Designing a minibinder against a Streptomyces DUF3168 domain-containing protein

A lone arginine is the only charged residue in the site considered here, a stretch of helix and neighboring loops on a DUF3168 domain-containing protein from Streptomyces. The binder is a helical miniprotein of 70 residues.

Target sequence: MDGRVVALGTQATIISGTARSCGLGAIPLSTATPTGAALPYTVLYDLGQIPSGAPFGDPASEAAVLVQVTSYASTADIALATADKVRRAFLQRNAADTDWAFPITLTGYKVIGRESDREDGLGLSGSNYSYVQRFKLHVSTSS

Starting binder: NPLPFTREEAARLGRTGDEKIARKVIDYLKENIDKSPAYARYYEAIQNAKSPEERRALMLNFIANMLAQQ

Predicted structure:
Amino acid sequence: MDGRVVALGTQATIISGTARSCGLGAIPLSTATPTGAALPYTVLYDLGQIPSGAPFGDPASEAAVLVQVTSYASTADIALATADKVRRAFLQRNAADTDWAFPITLTGYKVIGRESDREDGLGLSGSNYSYVQRFKLHVSTSS
Amino acid sequence: NPLPFTREEAARLGRTGDEKIARKVIDYLKENIDKSPAYARYYEAIQNAKSPEERRALMLNFIANMLAQQ
């Protein structure tokens, strides 16, 4: 899978689902300071891909993509709340239970499954609280 | 509450890459470029984006930061 397309599309869903900024492997740009976005914010990390047992002829037609989302906040309470919004952005179903509540739109691909991989929980990162979550996305070509 | 963007506009931009909202972000940045160095950084980053997906993520981050200031 094109990791750039998957990461950028996933990033868009995190921003939309949390209503907070999300950086890709770095602190997101700020409107208030040159050093980073106002807290709380999230950072998305691409942790790599595992090609699945896809149909013959295209070994890159399906993959499991592992991502980490780290939430940062000034207090533990806000870090926990931000992490819950991330969890809902990935795993919440729509009211009719026919699809995910927050679509992940990828040019040329389709997200065919999502699951929690693990949560490392609340921690400290300097003077900020952090919450680390890992998710697995199952991605296929849309053709 | 006179914010230039709403949560619904951000959600629509995230879902579909709505060109109307994307243009609104660019126009807002142009009109307000002198109000903060951060606006210039966002404008340049958006103009230098290498894909539509990167542009959308930058625009969404900008909106999210503005909404968070309230």

All structures and changes in binding are computed, and none has been checked by experiment. Each mutant carries replacements in the binder and is compared with the incumbent, the best design so far. The first incumbent is the starting binder, which has no reliably modelled position on the target.

1. Y42L in helix 3, with L60W, N61H and A64S in helix 4, is predicted to be deleterious. An aromatic ring leaves one helix and bulkier rings enter the other. Neither design docks convincingly, so contacts cannot explain the decline, and the starting binder stays.

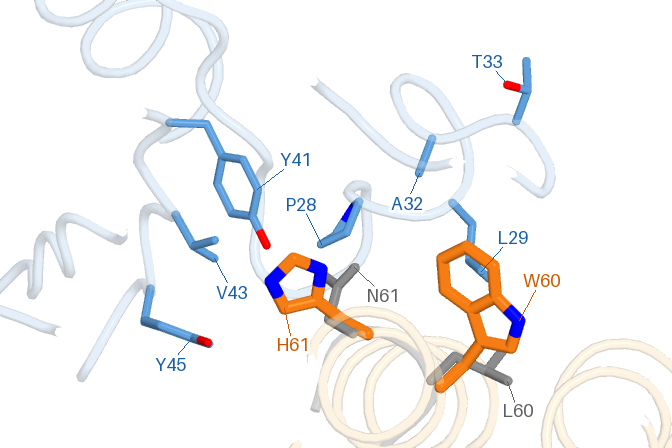
N61H and L60W near target Pro28, Leu29 and Tyr41, with the old binder overlaid on the new pose; old side chains are gray, new ones orange and target residues blue. Dashes in these pictures mark polar contacts in a single prediction; the description keeps to bonds found in a majority of the models.

2. The mutant with E53A and N61Y scores below the incumbent. Helix 4 loses a negative charge and trades a small amide for a large ring. Its placement remains uncertain, leaving the cause open.

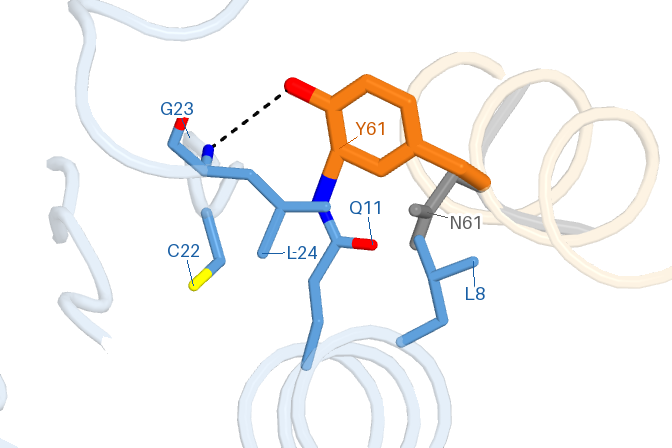
N61Y near target Leu8, Gln11 and Cys22, with the old binder overlaid on the new pose.

3. S36L, A38G, Y39H and N61Q together are predicted to weaken binding. Glycine at binder position 38 could loosen helix 3, but without a dependable pose this is only an inference from general chemistry.

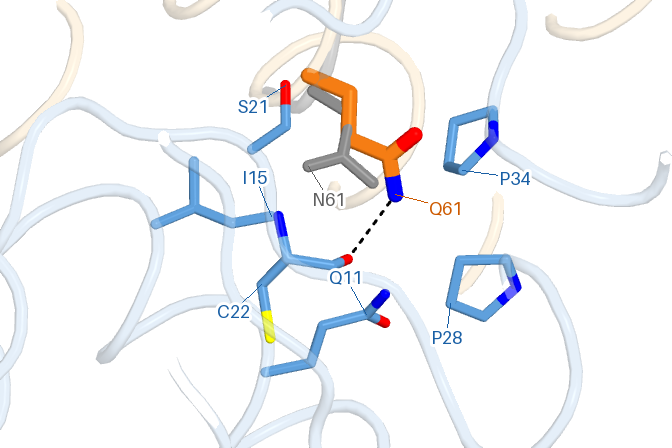
N61Q near target Ile15, Ser21 and Cys22.

4. R15Q and Q69N are predicted to be neutral. They remove a charge from helix 1 and shorten an amide at the end of helix 4. The binder still finds no definite position, and neither replacement is kept.

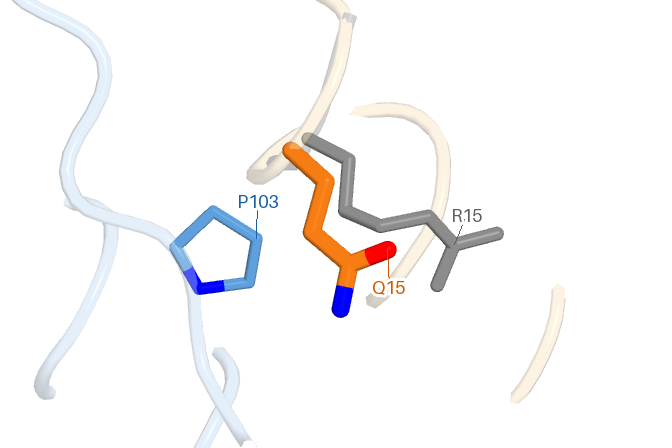
R15Q near target Pro103.

5. The pair R56P and L58A is predicted to be deleterious. Proline interrupts helical hydrogen bonding and alanine removes hydrophobic bulk, so helix 4 may suffer, though there are no trustworthy contacts to examine.

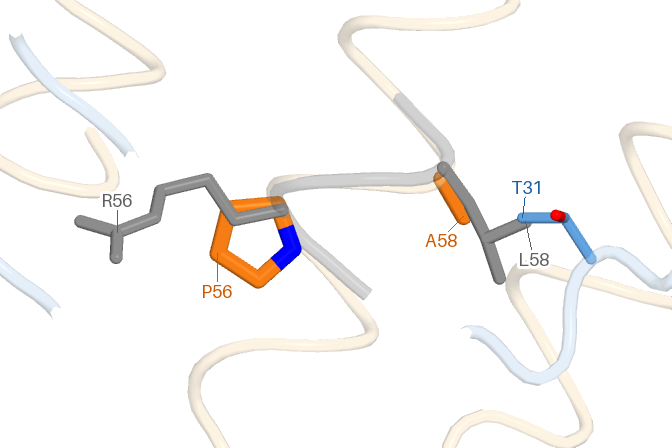
R56P and L58A with target Thr31, the old binder overlaid on the new pose.

6. With E54M and R56S, the mutant scores below the incumbent. Two charged residues leave the start of helix 4. Docking is again unresolved and offers no explanation, so the starting sequence stands.

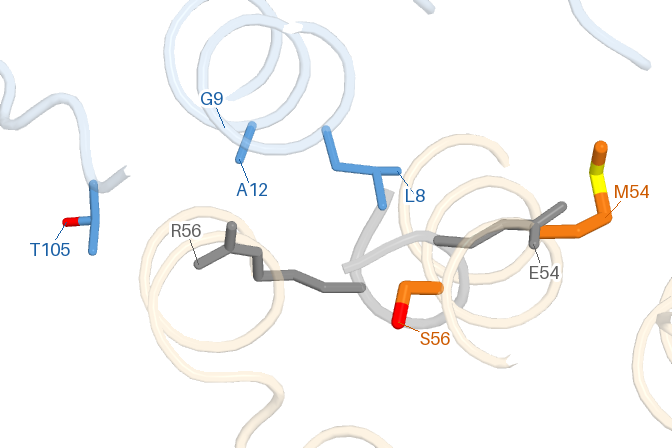
E54M and R56S near target Leu8, Ala12 and Thr105.

7. N1G, G14F, A57V and Q69E are predicted to strengthen binding greatly. A defined pose now appears. The binder's Phe14 rests on target Ser16, its Val57 packs against target Leu8 and Gln11, and its Glu69 hydrogen-bonds to target Thr31, while its Gly1 makes no lasting contact. Plausibly the added nonpolar bulk covers the target helix while the carboxylate anchors a loop, but the credit cannot be divided. All four replacements enter the new incumbent.

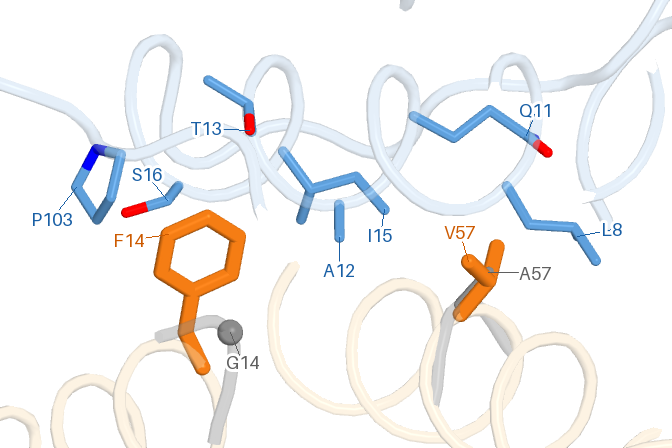
A57V and G14F near target Leu8, Gln11, Ser16 and Pro103.

8. A45G and V57L are predicted to be strongly deleterious, and the defined pose is lost. In the incumbent, Ala45 only grazes target Leu29, while Val57 sits against target Leu8 and Gln11. The longer leucine may not fit there, or glycine may destabilize helix 3.

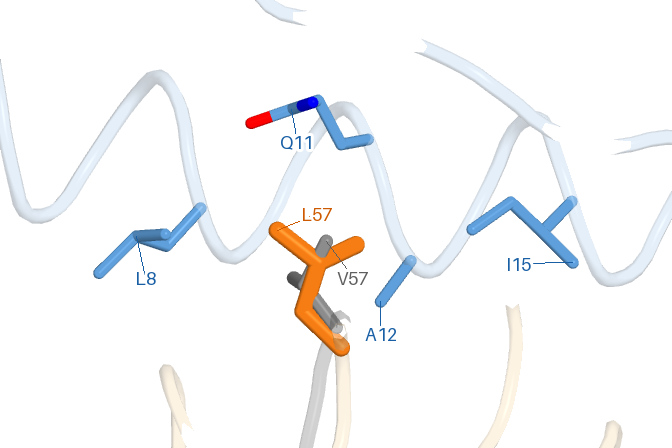
V57L near target Leu8, Gln11 and Ile15.

9. The mutant carrying F14I, Y42E, A64P and A68H scores far below the incumbent and no longer docks reliably. It gives up the binder's Phe14 ring on target Ser16, and its Tyr42, which lies along target Leu29, Ser30 and Thr31 and hydrogen-bonds to the Leu29 backbone. Binder Ala64 and, more lightly, Ala68 touch target Arg20, and proline at 64 may also distort helix 4. Any of these changes could be responsible.

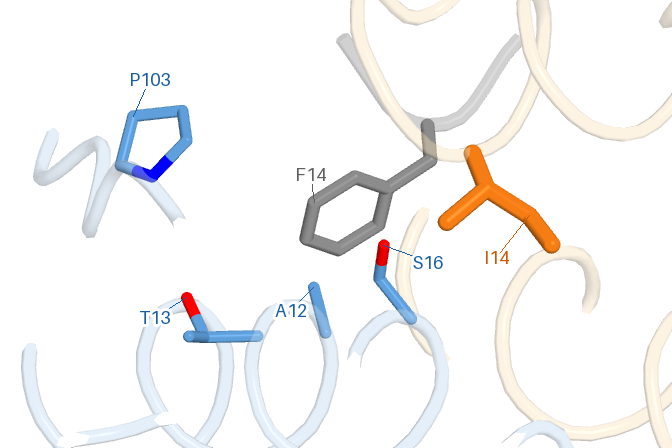
F14I near target Ala12, Ser16 and Pro103, with the mutant overlaid on the earlier pose.

10. L58W and N65L are predicted to weaken binding sharply, leaving no settled pose. Binder Leu58 merely brushes target Leu29, but binder Asn65 hydrogen-bonds to that residue's backbone and packs against target Thr31. A leucine side chain cannot make this bond, and tryptophan may crowd the adjacent space.

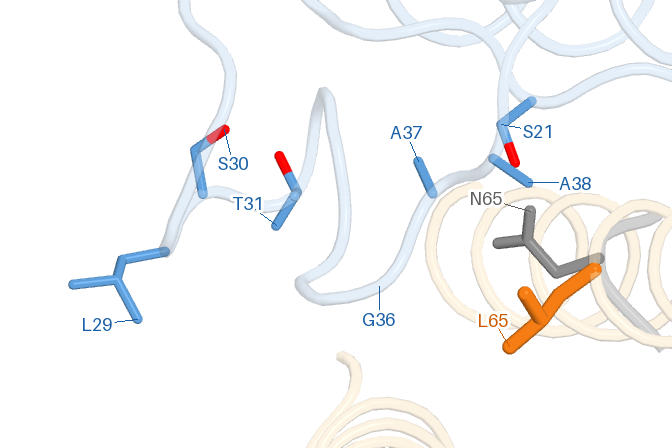
N65L near target Ser21, Leu29 and Thr31.

11. A11D and K50E are predicted to be highly beneficial. Neither old binder residue holds a steady contact, and the new ones touch only lightly, Asp11 at target Ser16 and Glu50 at target Arg4. Exchanging a positive charge for a negative one near an arginine may help. Elsewhere, binder Phe14 reaches target Pro103, binder Arg15 hydrogen-bonds to the target's Ala101 backbone, and binder Ala68 settles on target Arg20, although binder Met66 leaves target Thr31. The gain may therefore be partly indirect. This mutant becomes the incumbent.

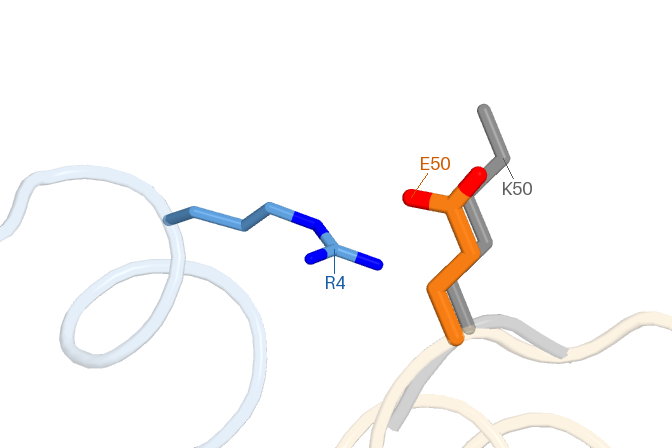
K50E with target Arg4.

12. With D11S, S51G, N61S and F62Y, the mutant scores far below the incumbent. Binder Asn61 packs against target Ile15 and Ser21 and hydrogen-bonds to the Cys22 backbone, whereas the shorter serine just skims Ile15. Binder Tyr62 loses the phenylalanine's contact with target Thr31, and the light contacts of positions 11 and 51 vanish. The pose shifts, taking binder Phe14 off target Ala12, Thr13 and Pro103.

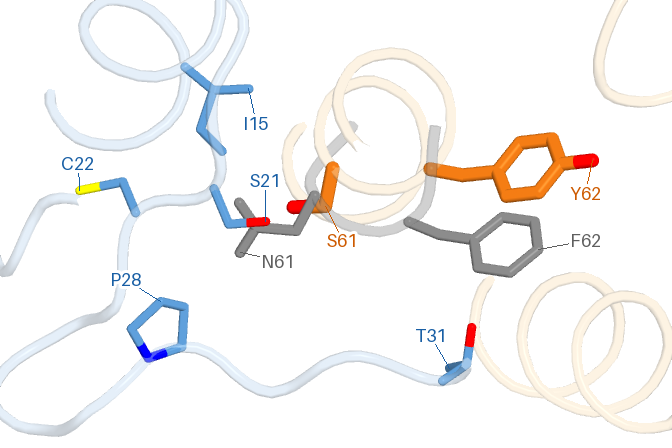
N61S and F62Y near target Ile15, Ser21, Cys22 and Thr31.

13. E9D and A10L are predicted to strengthen binding. Binder position 9 has no steady contact either way, but Leu10 reaches target Ala19, which the shorter alanine does not. This small hydrophobic contact is a plausible source of the gain. Binder Arg7 also gains a hydrogen bond to the target's Ser16 backbone, and binder Met66 returns to target Thr31 as binder Ala68 eases off target Arg20. Both replacements are carried forward.

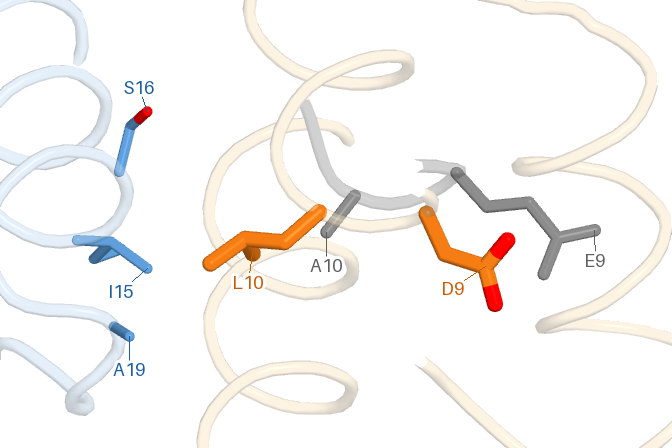
A10L and E9D near target Ile15, Ser16 and Ala19.

14. L10A and L60R are predicted to be strongly deleterious. The mutant loses its defined pose, including binder Leu10 on target Ala19 and binder Leu60 on target Ala12 and Ile15. Earlier incumbents dock with alanine at 10, so suspicion falls mainly on Arg60, which would press a charge against a nonpolar patch.

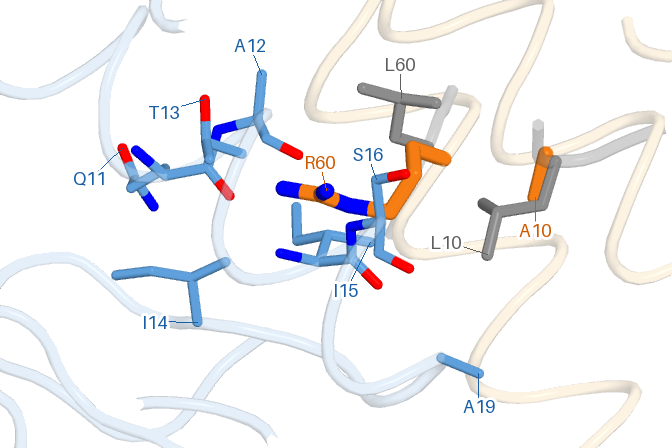
L60R and L10A near target Ala12, Ile15 and Ala19, with the mutant overlaid on the earlier pose.

15. For R15E and N61Q, the prediction is much weaker binding. Binder Glu15 loses the arginine's hydrogen bond to the target's Ala101 backbone, as expected when an acceptor replaces a donor. Binder Gln61 keeps target Ser21 and the bond to Cys22 but loses Ile15. A new salt bridge between binder Glu50 and target Arg4 does not compensate.

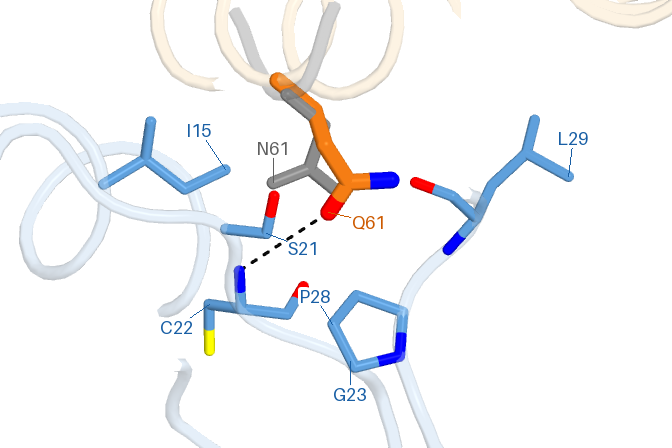
N61Q near target Ile15, Ser21 and Cys22.

16. E53Y with E54M scores far below the incumbent. Binder Tyr53 keeps the glutamate's contact with target Leu8 and hydrogen bond to Thr107, and adds packing and a backbone bond at Thr107. However, binder Met54 barely meets Leu8, where Glu54 packs. Farther away, binder Ala68 regains target Arg20, but binder Tyr42 loses its packing on target Ser30 and Thr31, and binder Met66 leaves Thr31. The local gain seems to come at the loop's expense.

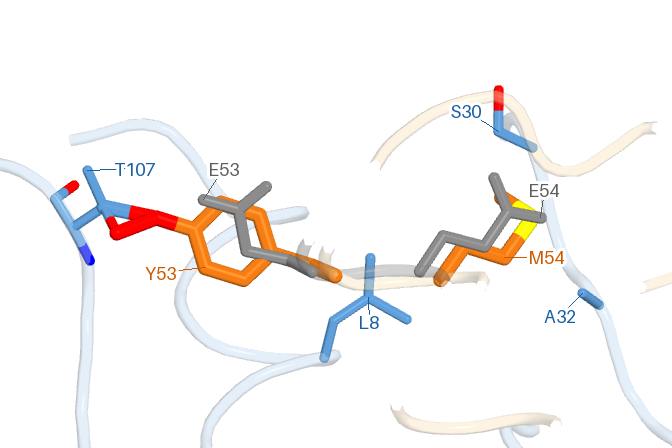
E53Y and E54M near target Leu8 and Thr107.

17. R41E, Y42E, V57W and L60V are predicted to weaken binding greatly, and no reliable pose survives. Binder Arg41 hydrogen-bonds to the target's Thr33 backbone and packs on Pro34, beside the loop contacts of binder Tyr42. Glutamates would lack both the donors and the ring. Against the target helix, tryptophan may be too large at binder position 57 and valine too short at 60.

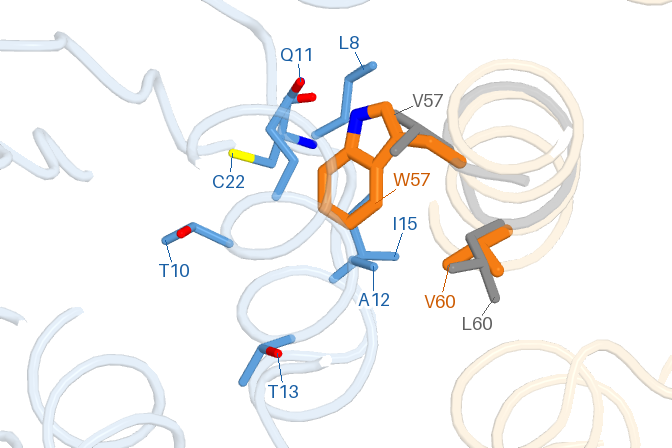
V57W and L60V near target Leu8, Gln11, Ala12 and Ile15, with the mutant overlaid on the earlier pose.

18. S36G and E53M are predicted to be neutral. Binder Gly36 drops a faint contact with target Thr31, and binder Met53 stays on target Leu8 without the hydrogen bond to Thr107, suggesting that this bond is dispensable. Small gains at target Leu29 and Ala12 accompany lost packing at Ser30 and Thr31. The incumbent stays.

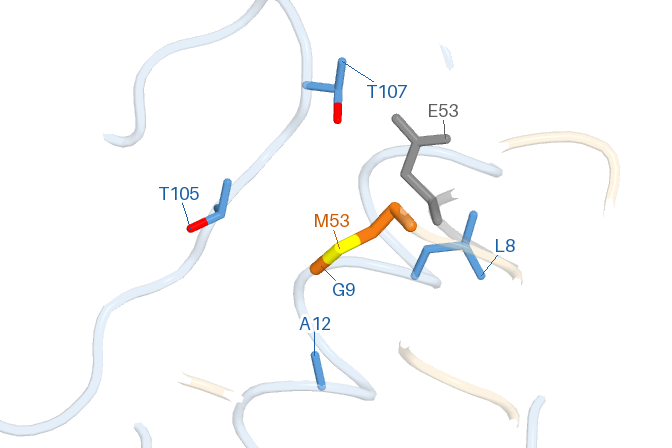
E53M near target Leu8, Thr105 and Thr107.

The best design is mutant 13, which carries N1G, E9D, A10L, A11D, G14F, K50E, A57V and Q69E. It scores far above the starting binder and has a confidently modelled interface.

Final binder: GPLPFTREDLDRLFRTGDEKIARKVIDYLKENIDKSPAYARYYEAIQNAESPEERRVLMLNFIANMLAEQ

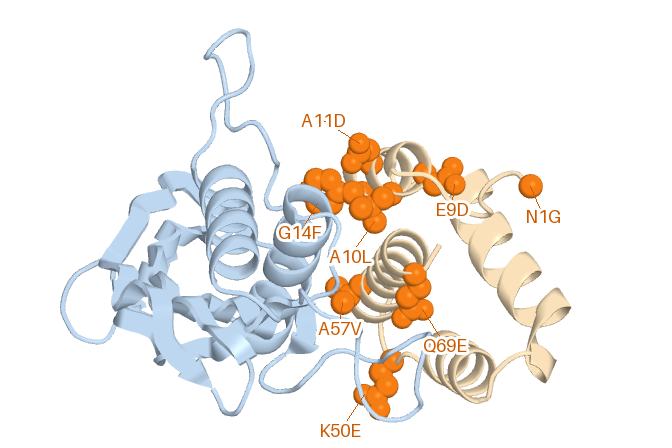
The final complex, with the target pale blue, the binder pale orange and side chains that differ from the start as orange spheres.

What does this target want? No replacement is tested alone, so the preferences are inferred. Along the target's helix and the adjoining loop, from Leu8 to Ala19, the predictions favor nonpolar binder side chains of matched size: leucine at 10, an aromatic ring at 14, compact valine at 57 and leucine at 60.

At the target's exposed backbone, they favor hydrogen-bonding side chains: binder Arg7 for Ser16, Arg15 for Ala101, Arg41 for Thr33, Asn61 for Cys22, and Tyr42 and Asn65 for Leu29. Target Thr31 is a hub, surrounded by binder Ala38, Tyr39, Tyr42, Phe62, Asn65, Met66 and Glu69. Acidic residues at binder positions 11 and 50 are favored as a pair, while 53 tolerates methionine.

The predictions argue against charge at binder position 60, side chains larger than valine at 57, acids at 15, 41 or 42, and proline or glycine within helices 3 and 4. They also favor keeping Asn61 and Asn65, since every mutant that replaces either scores below its incumbent.